User: What is the target here? These are the starting sequences.

Target: MIKIYTQFIRERIAKLRTQENISARELGFRLGQSGGYINSIENGNSLPSLRGFLNICEYFQITPHEFFNEDIEYPKILHDIMSGCSDLDKETLDSILVLINKINK

Starting nanobody: QVQLVESGGGLVQAGGSLRLSCAASGRTFSISHMGWFRQAPGKERESVAAINLSDGSTHYADSVKGRFTISRDNSKNTVYLQMNSLKPEDTAVYYCAAALQSLYGFPPVFKYWGQGTQVTVSS

The two are predicted to dock like this:
Amino acid sequence: MIKIYTQFIRERIAKLRTQENISARELGFRLGQSGGYINSIENGNSLPSLRGFLNICEYFQITPHEFFNEDIEYPKILHDIMSGCSDLDKETLDSILVLINKINK
Amino acid sequence: QVQLVESGGGLVQAGGSLRLSCAASGRTFSISHMGWFRQAPGKERESVAAINLSDGSTHYADSVKGRFTISRDNSKNTVYLQMNSLKPEDTAVYYCAAALQSLYGFPPVFKYWGQGTQVTVSS
């Protein structure tokens, strides 16, 4: 159980940084850590502290909830889509939903 | 997305001065801090100076206190690094960086980075 979550954390960090085309060394520096910080996490040699984890979520502009949602391939993109929809009226949202349902069917 | 463009680097004699500029564009309302970092060959990147865009407070590395000054131009989304009394040890690539607003009160995380500008101080 705990092994599943720790492996997910490592894989999710690697996925998010790869989606933004950033090396593990550069991400470590941008987080204010050493150049080996992210590599150590991704290789299974360490886990981020709670503070370190929250900083990683802030870097990727997602919440911890969005980070752990295994059903989401692109959490930042989905977050931005939801934000863009927040002011749309019902008619527009219904049209978007019709389109989404057609794509998925 | 935020783009940062540095300018003002170059070659200068020891004891001289340079002024670096960094223009920010794009979604700049999300930035809480801007700062300057540097990396000399074979060394780790280090913080030089930073400014909090909300209250104007500044922070400097000990090695540059009294010689370097960070400032901003609110009308242009631009920050400057005035570098006086330059030493050969200040030779490095200088990077402008911008940090997102922190939701948790932790130190800023610098997500956006410029390409860097070379500063060379000859003795």

Reply: It is an XRE family transcriptional regulator from Monoglobus pectinilyticus, or possibly one domain of it. The site is mostly helical, combining charged residues such as Glu20, Glu26, Arg30 and Glu58 with Leu31, Leu54 and Tyr59, plus Gln61 in a loop. The nanobody, numbered sequentially rather than by an antibody scheme, meets it through CDR3 and nearby framework. All the structures and outcomes here are computed, and none is measured.

User: What happens with p.Ser102Lys and p.Val109Leu in the nanobody's CDR3?

Reply: Ser102 hydrogen-bonds to target Glu58, and Val109 rests against target Leu31, Asn55 and Tyr59. This mutant is a poorer predicted binder than the parent sequence, meaning the best design so far. It has no reliable pose. Both side chains grow, so crowding is plausible, but neither can be blamed alone.

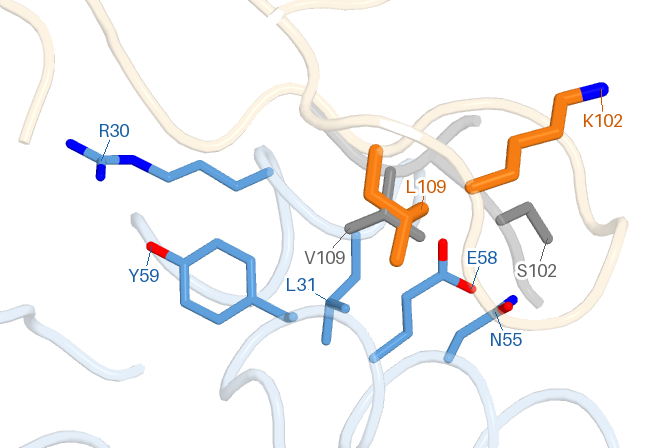
Replacements p.Ser102Lys and p.Val109Leu near target Arg30, Leu31, Asn55, Glu58 and Tyr59, with old side chains gray, new ones orange and target residues blue. Here and below, any dashes link polar atoms that lie close in one sampled model; the text follows the consensus of the predictions, so the two can differ.

User: And p.Leu103Gln with p.Phe110Pro?

Reply: Both CDR3 residues hydrogen-bond through their backbones, Leu103 to target Glu58 and Phe110 to the backbone of target Arg30. The pair is predicted to be very harmful, leaving the binding mode uncertain. Proline lacks an amide hydrogen and restricts the backbone, which may disturb the loop, though glutamine could also contribute.

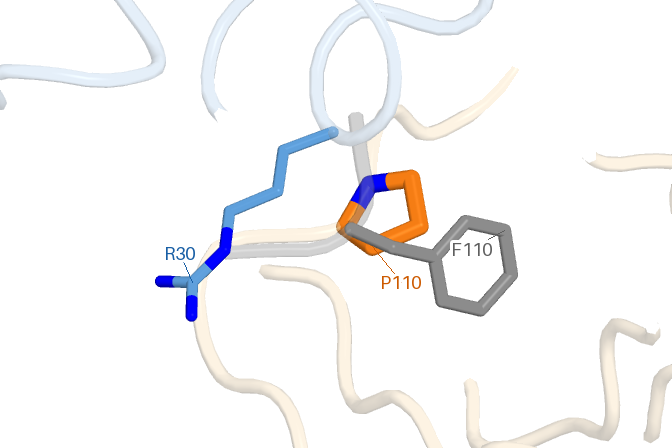
Replacement p.Phe110Pro beside target Arg30.

User: What about p.Tyr112Asn?

Reply: Tyr112, at the end of CDR3, only grazes target Gln61. The replacement is predicted to be harmful, and no dependable pose emerges. So light a contact hardly explains this; perhaps the ring supports the loop itself.

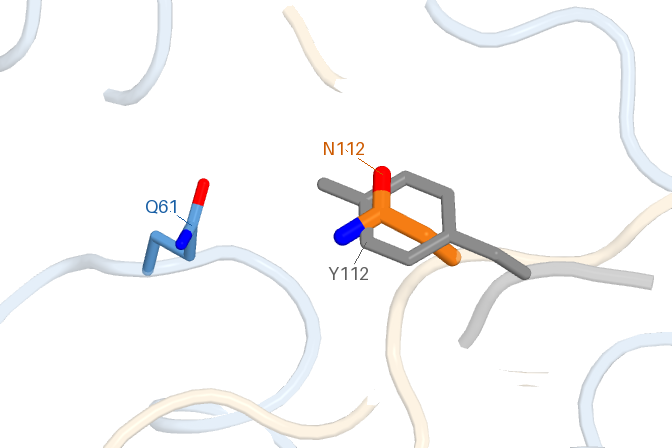
Replacement p.Tyr112Asn beside target Gln61.

User: How do p.Tyr104Phe and p.Phe106Tyr fare together?

Reply: In CDR3, Tyr104 lies against target Leu54 and Glu58, with a backbone hydrogen bond to the latter, while Phe106 meets target Arg51 and Leu54. The pair is predicted to be harmless but no improvement, so the parent sequence stays. Phe104 adds target Cys57 and Pro64 but loses the hydrogen bond, and Tyr106 keeps only Arg51. Gains and losses may cancel.

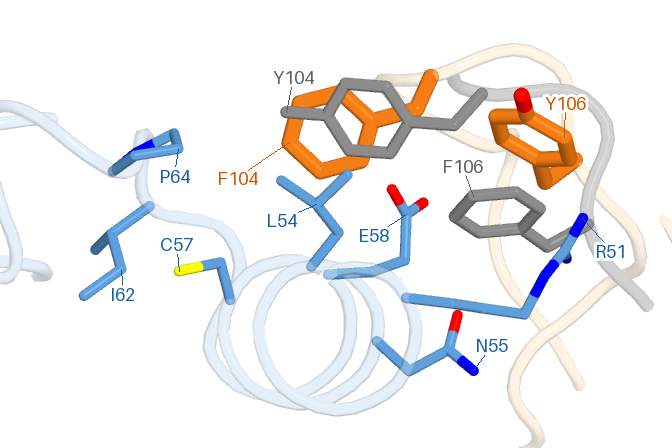
Replacements p.Tyr104Phe and p.Phe106Tyr near target Arg51, Leu54, Cys57, Glu58 and Pro64.

User: And p.Tyr104Phe alone?

Reply: This removes just the hydroxyl from the ring that meets target Leu54 and Glu58. The result is a poorer predicted binder, without a trustworthy pose. Tyr106 apparently compensates in the double mutant, though the contacts do not show how.

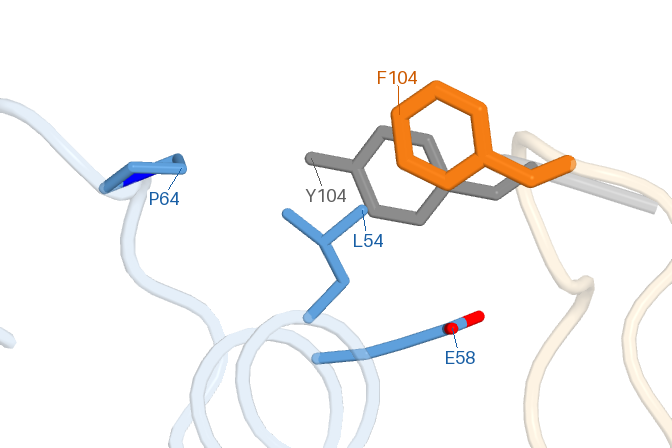
Replacement p.Tyr104Phe near target Leu54, Glu58 and Pro64.

User: What does p.Lys111Phe do?

Reply: Lys111 in CDR3 forms a salt bridge with target Glu20 and lies along target Tyr59. It hydrogen-bonds to that tyrosine's backbone, to target Gln61 and, through its own backbone, to target Arg30. Phenylalanine is predicted to be harmful, and the complex cannot be modelled confidently. A likely reason is that the ring supplies neither the charge nor the side-chain hydrogen bonds.

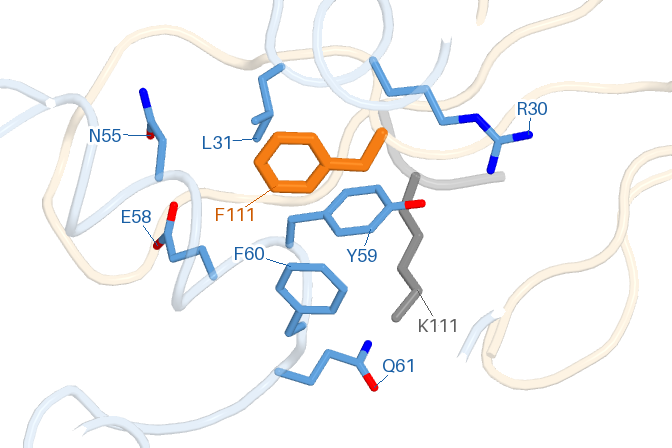
Replacement p.Lys111Phe near target Arg30, Tyr59, Phe60 and Gln61.

User: How about p.Tyr104Ile?

Reply: Tyr104 still has its contacts with target Leu54 and Glu58. With isoleucine, the nanobody is a poorer predicted binder and its placement is unclear. Branching next to the backbone may fit badly here.

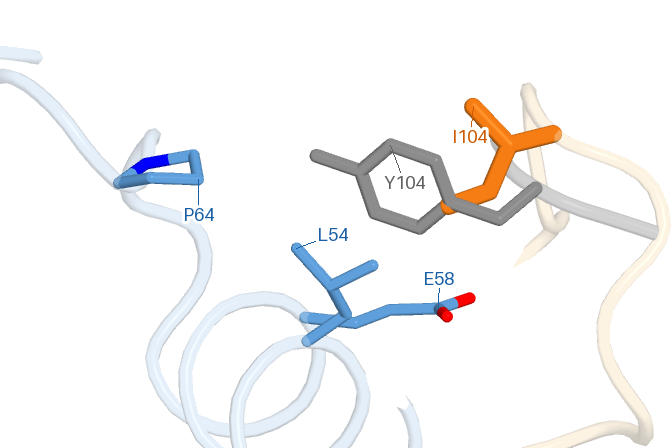
Replacement p.Tyr104Ile near target Leu54, Glu58 and Pro64.

User: And p.Phe110Ser?

Reply: Phe110 makes its backbone hydrogen bond with target Arg30. The replacement is predicted to be neutral and is not kept. Ser110 only brushes target Arg30 and Tyr59, and the backbone bonds from binder Tyr104 and Lys111 disappear. Framework Gln39 and Glu44 now reach target Phe29 and Ser34, although framework Arg45 nears the like-charged target Arg30. The nanobody seems to trade loop contacts for framework ones.

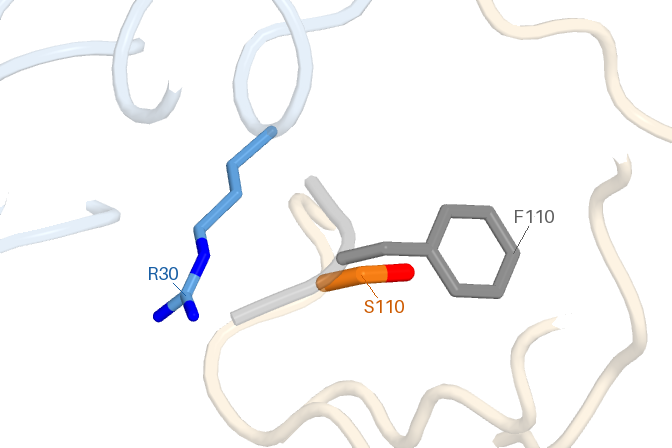
Replacement p.Phe110Ser beside target Arg30.

User: What about p.Tyr104Leu with p.Phe106Leu?

Reply: The two rings cover target Arg51, Leu54 and Glu58 between them. This mutant is a better predicted binder and becomes the parent sequence. Leu104 keeps the backbone bond to Glu58 and nestles against target Leu54, Cys57, Glu58, Thr63 and Pro64, while Leu106 meets Leu54 and Glu58. Framework Gln39 reaches target Phe29, and Glu44 touches target Ser34 and hydrogen-bonds to the backbone of target Gly35. Smaller hydrophobic side chains may seat the loop more snugly, but the credit belongs to the pair.

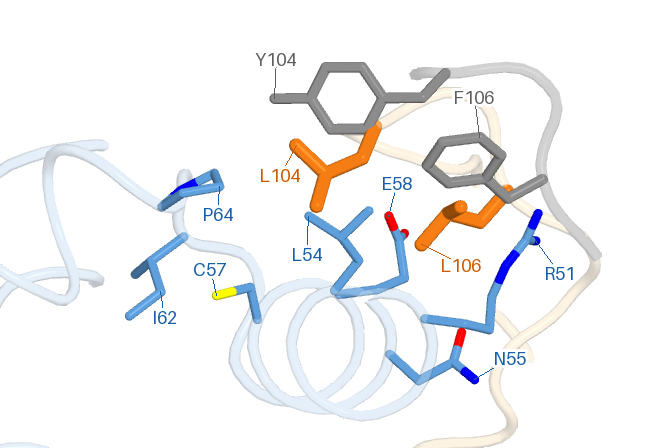
Replacements p.Tyr104Leu and p.Phe106Leu near target Arg51, Leu54, Cys57, Glu58 and Pro64, with the old binder laid onto the new pose.

User: What does p.Gln101Lys do?

Reply: Gln101 in CDR3 makes only glancing contact with target Glu58. Lysine is predicted to be harmless, with no gain to carry forward. It skims target Glu58 and Gln61 without forming a salt bridge, so its charge probably goes unused.

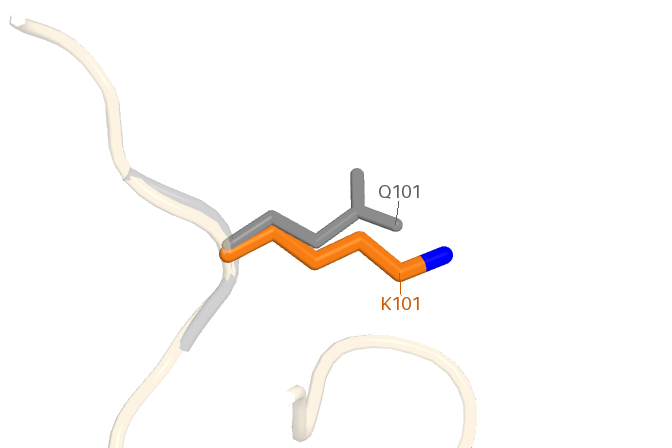
Replacement p.Gln101Lys, with no target residue close enough to draw.

User: And p.Lys111Arg?

Reply: In this parent sequence, Lys111 retains its links to target Glu20, Tyr59 and Arg30. The mutant is an equally good predicted binder and is set aside. Arginine preserves the salt bridge and the Tyr59 contacts, though not the backbone bond to Arg30, so either positive side chain appears to serve.

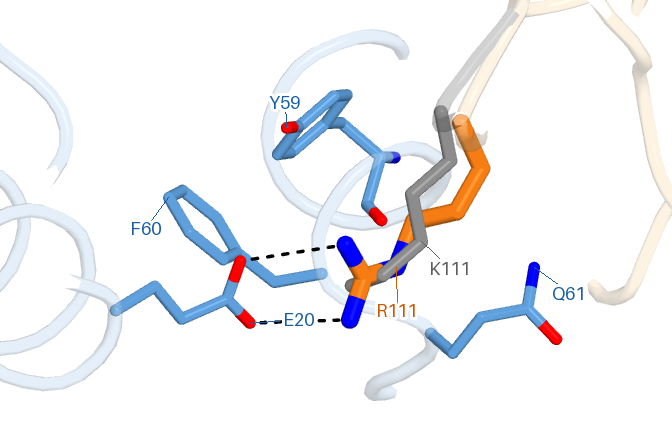
Replacement p.Lys111Arg near target Glu20, Tyr59, Phe60 and Gln61.

User: How does p.Phe110Leu fare?

Reply: Phe110 now just brushes target Arg30 and Tyr59. The replacement is predicted to be very harmful. Leucine brushes the same residues, but framework Gln39 and Glu44 lose their target contacts, while framework Trp113 gains target Phe29. Position 110 may therefore influence how the framework sits against the target.

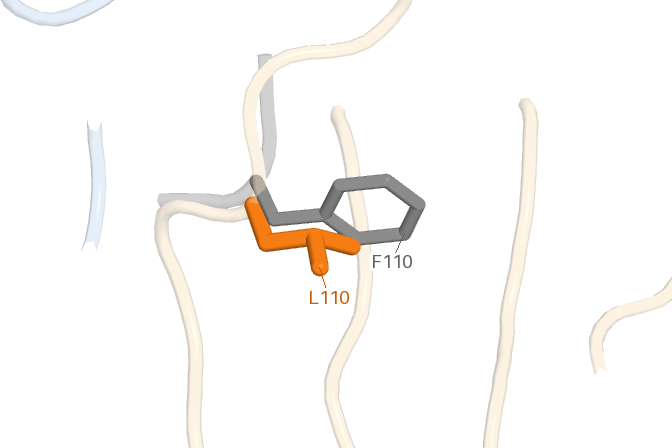
Replacement p.Phe110Leu, with no target residue close enough to draw.

User: What about p.Leu104Lys with p.Leu106Tyr?

Reply: Both leucines touch target Leu54 and Glu58, and Leu104 extends to target Cys57, Thr63 and Pro64. This is a much poorer predicted binder, lacking a credible pose. A charge in that largely nonpolar patch is probably costly, although the tyrosine's share is unknown.

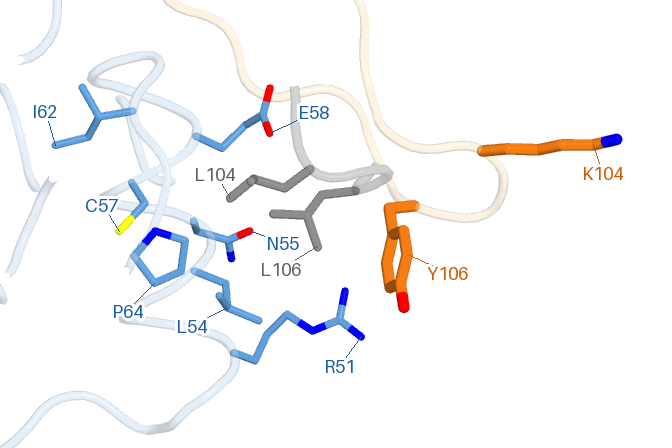
Replacements p.Leu104Lys and p.Leu106Tyr near target Arg51, Leu54, Cys57, Glu58 and Pro64, with the mutant laid onto the earlier design's pose.

User: And p.Phe110Ile?

Reply: Again, Phe110 has only faint contact with target Arg30 and Tyr59. Isoleucine is predicted to be very harmful, and no pose is convincing. Since serine is tolerated in the starting design, losing the ring may not be the whole explanation; branched aliphatic shapes may distort the loop.

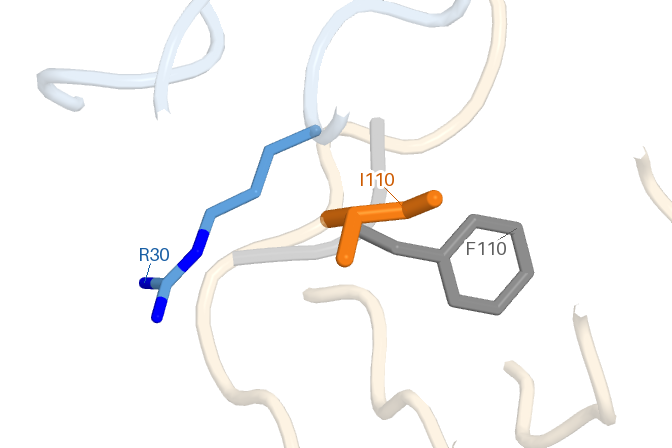
Replacement p.Phe110Ile beside target Arg30, with the mutant laid onto the earlier design's pose.

User: What happens with p.Leu100Pro?

Reply: Leu100, early in CDR3, leans on target Gln61. Proline is predicted to be helpful and joins the parent sequence. It keeps that contact, while framework Glu44 loses its bond to target Gly35. The contacts do not explain the gain, but proline might stiffen the loop in a suitable shape.

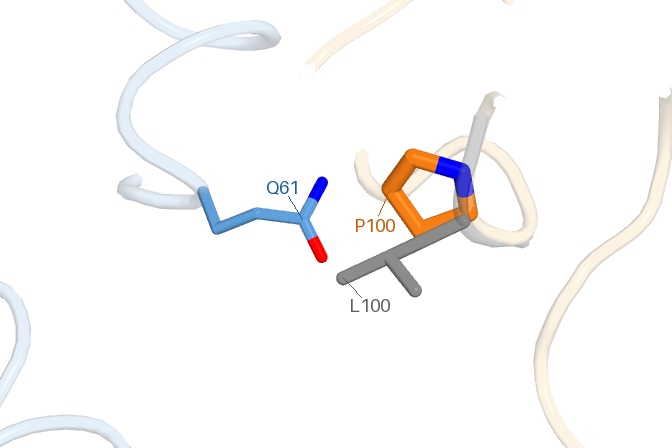
Replacement p.Leu100Pro beside target Gln61.

User: And p.Lys111Arg with Pro100 present?

Reply: Lys111 pairs with target Glu20, lies along target Tyr59 and hydrogen-bonds to its backbone. Here the mutant is a better predicted binder, and it becomes the parent sequence. Arg111 keeps those interactions despite approaching the positive target Lys76, and framework Glu44 regains its bond to target Gly35. The same replacement is neutral with Leu100, so its benefit seems to depend on the surrounding loop.

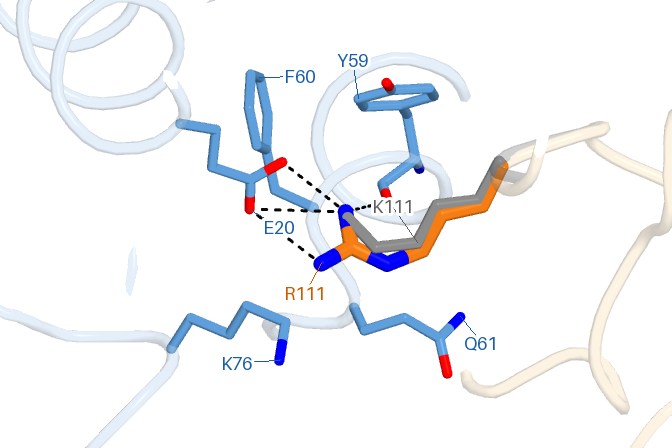
Replacement p.Lys111Arg near target Glu20, Tyr59, Gln61 and Lys76.

User: How about p.Phe110Tyr?

Reply: Phe110 still grazes target Arg30 and Tyr59. The replacement is predicted to be harmless, and the parent sequence stands. Tyrosine makes the same light contacts, suggesting that the ring behaves similarly and the hydroxyl adds little.

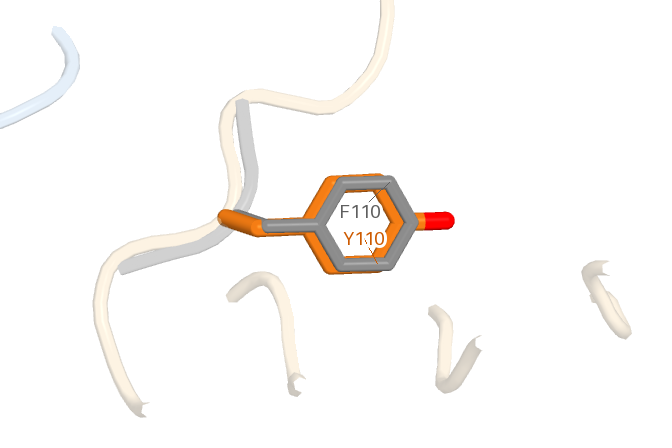
Replacement p.Phe110Tyr, with no target residue close enough to draw.

User: And p.Leu106Ile?

Reply: Leu106 sits against target Leu54 and Glu58. The mutant is neither a better nor a poorer predicted binder and is not adopted. Isoleucine meets the same residues, so this spot appears to accept either shape.

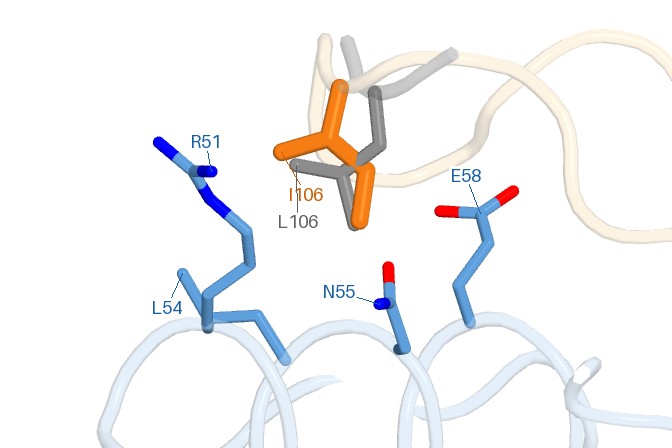
Replacement p.Leu106Ile near target Arg51, Leu54, Asn55 and Glu58.

User: Which design is best overall?

Reply: The one carrying p.Leu100Pro, p.Tyr104Leu, p.Phe106Leu and p.Lys111Arg. It is a far better predicted binder than the start, although confidence in its modelled interface is only moderate.

Final nanobody: QVQLVESGGGLVQAGGSLRLSCAASGRTFSISHMGWFRQAPGKERESVAAINLSDGSTHYADSVKGRFTISRDNSKNTVYLQMNSLKPEDTAVYYCAAAPQSLLGLPPVFRYWGQGTQVTVSS

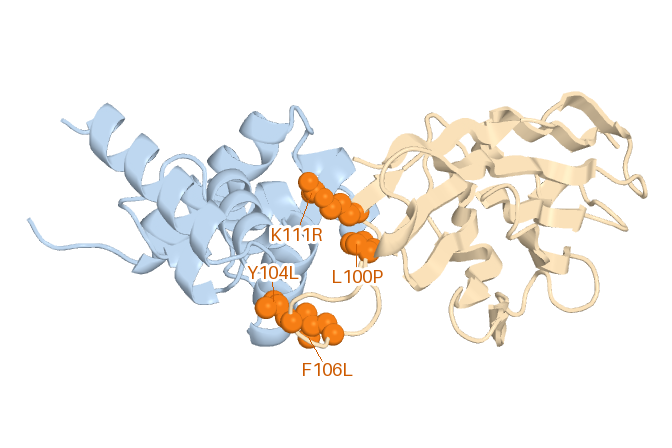
The whole final complex, with the target pale blue, the binder pale orange and side chains that differ from the start as orange spheres.

User: So what does this target want from a binder?

Reply: The predictions favor a CDR3 gathered around target Glu58, with hydrogen bonds from binder Ser102 and the backbones of Leu103 and Leu104. They favor leucine at 104 for the patch around target Leu54, Cys57 and Pro64, together with leucine or isoleucine at 106. Position 111 needs a positive side chain for target Glu20 and Tyr59, preferably arginine once proline occupies 100. Binder Val109 adds contact with target Tyr59. In the framework, Arg45 pairs with target Glu26, while Gln39, Glu44 and Trp113 meet target Phe29, Ser34 and Arg30, respectively.

The predictions argue against phenylalanine at 111, asparagine at 112, and isoleucine or a lone change to phenylalanine at 104. Lys102 with Leu109, Gln103 with Pro110, and Lys104 with Tyr106 are disfavored as pairs. At 110 they favor keeping phenylalanine or tyrosine and avoiding leucine and isoleucine, even though that side chain scarcely reaches the target.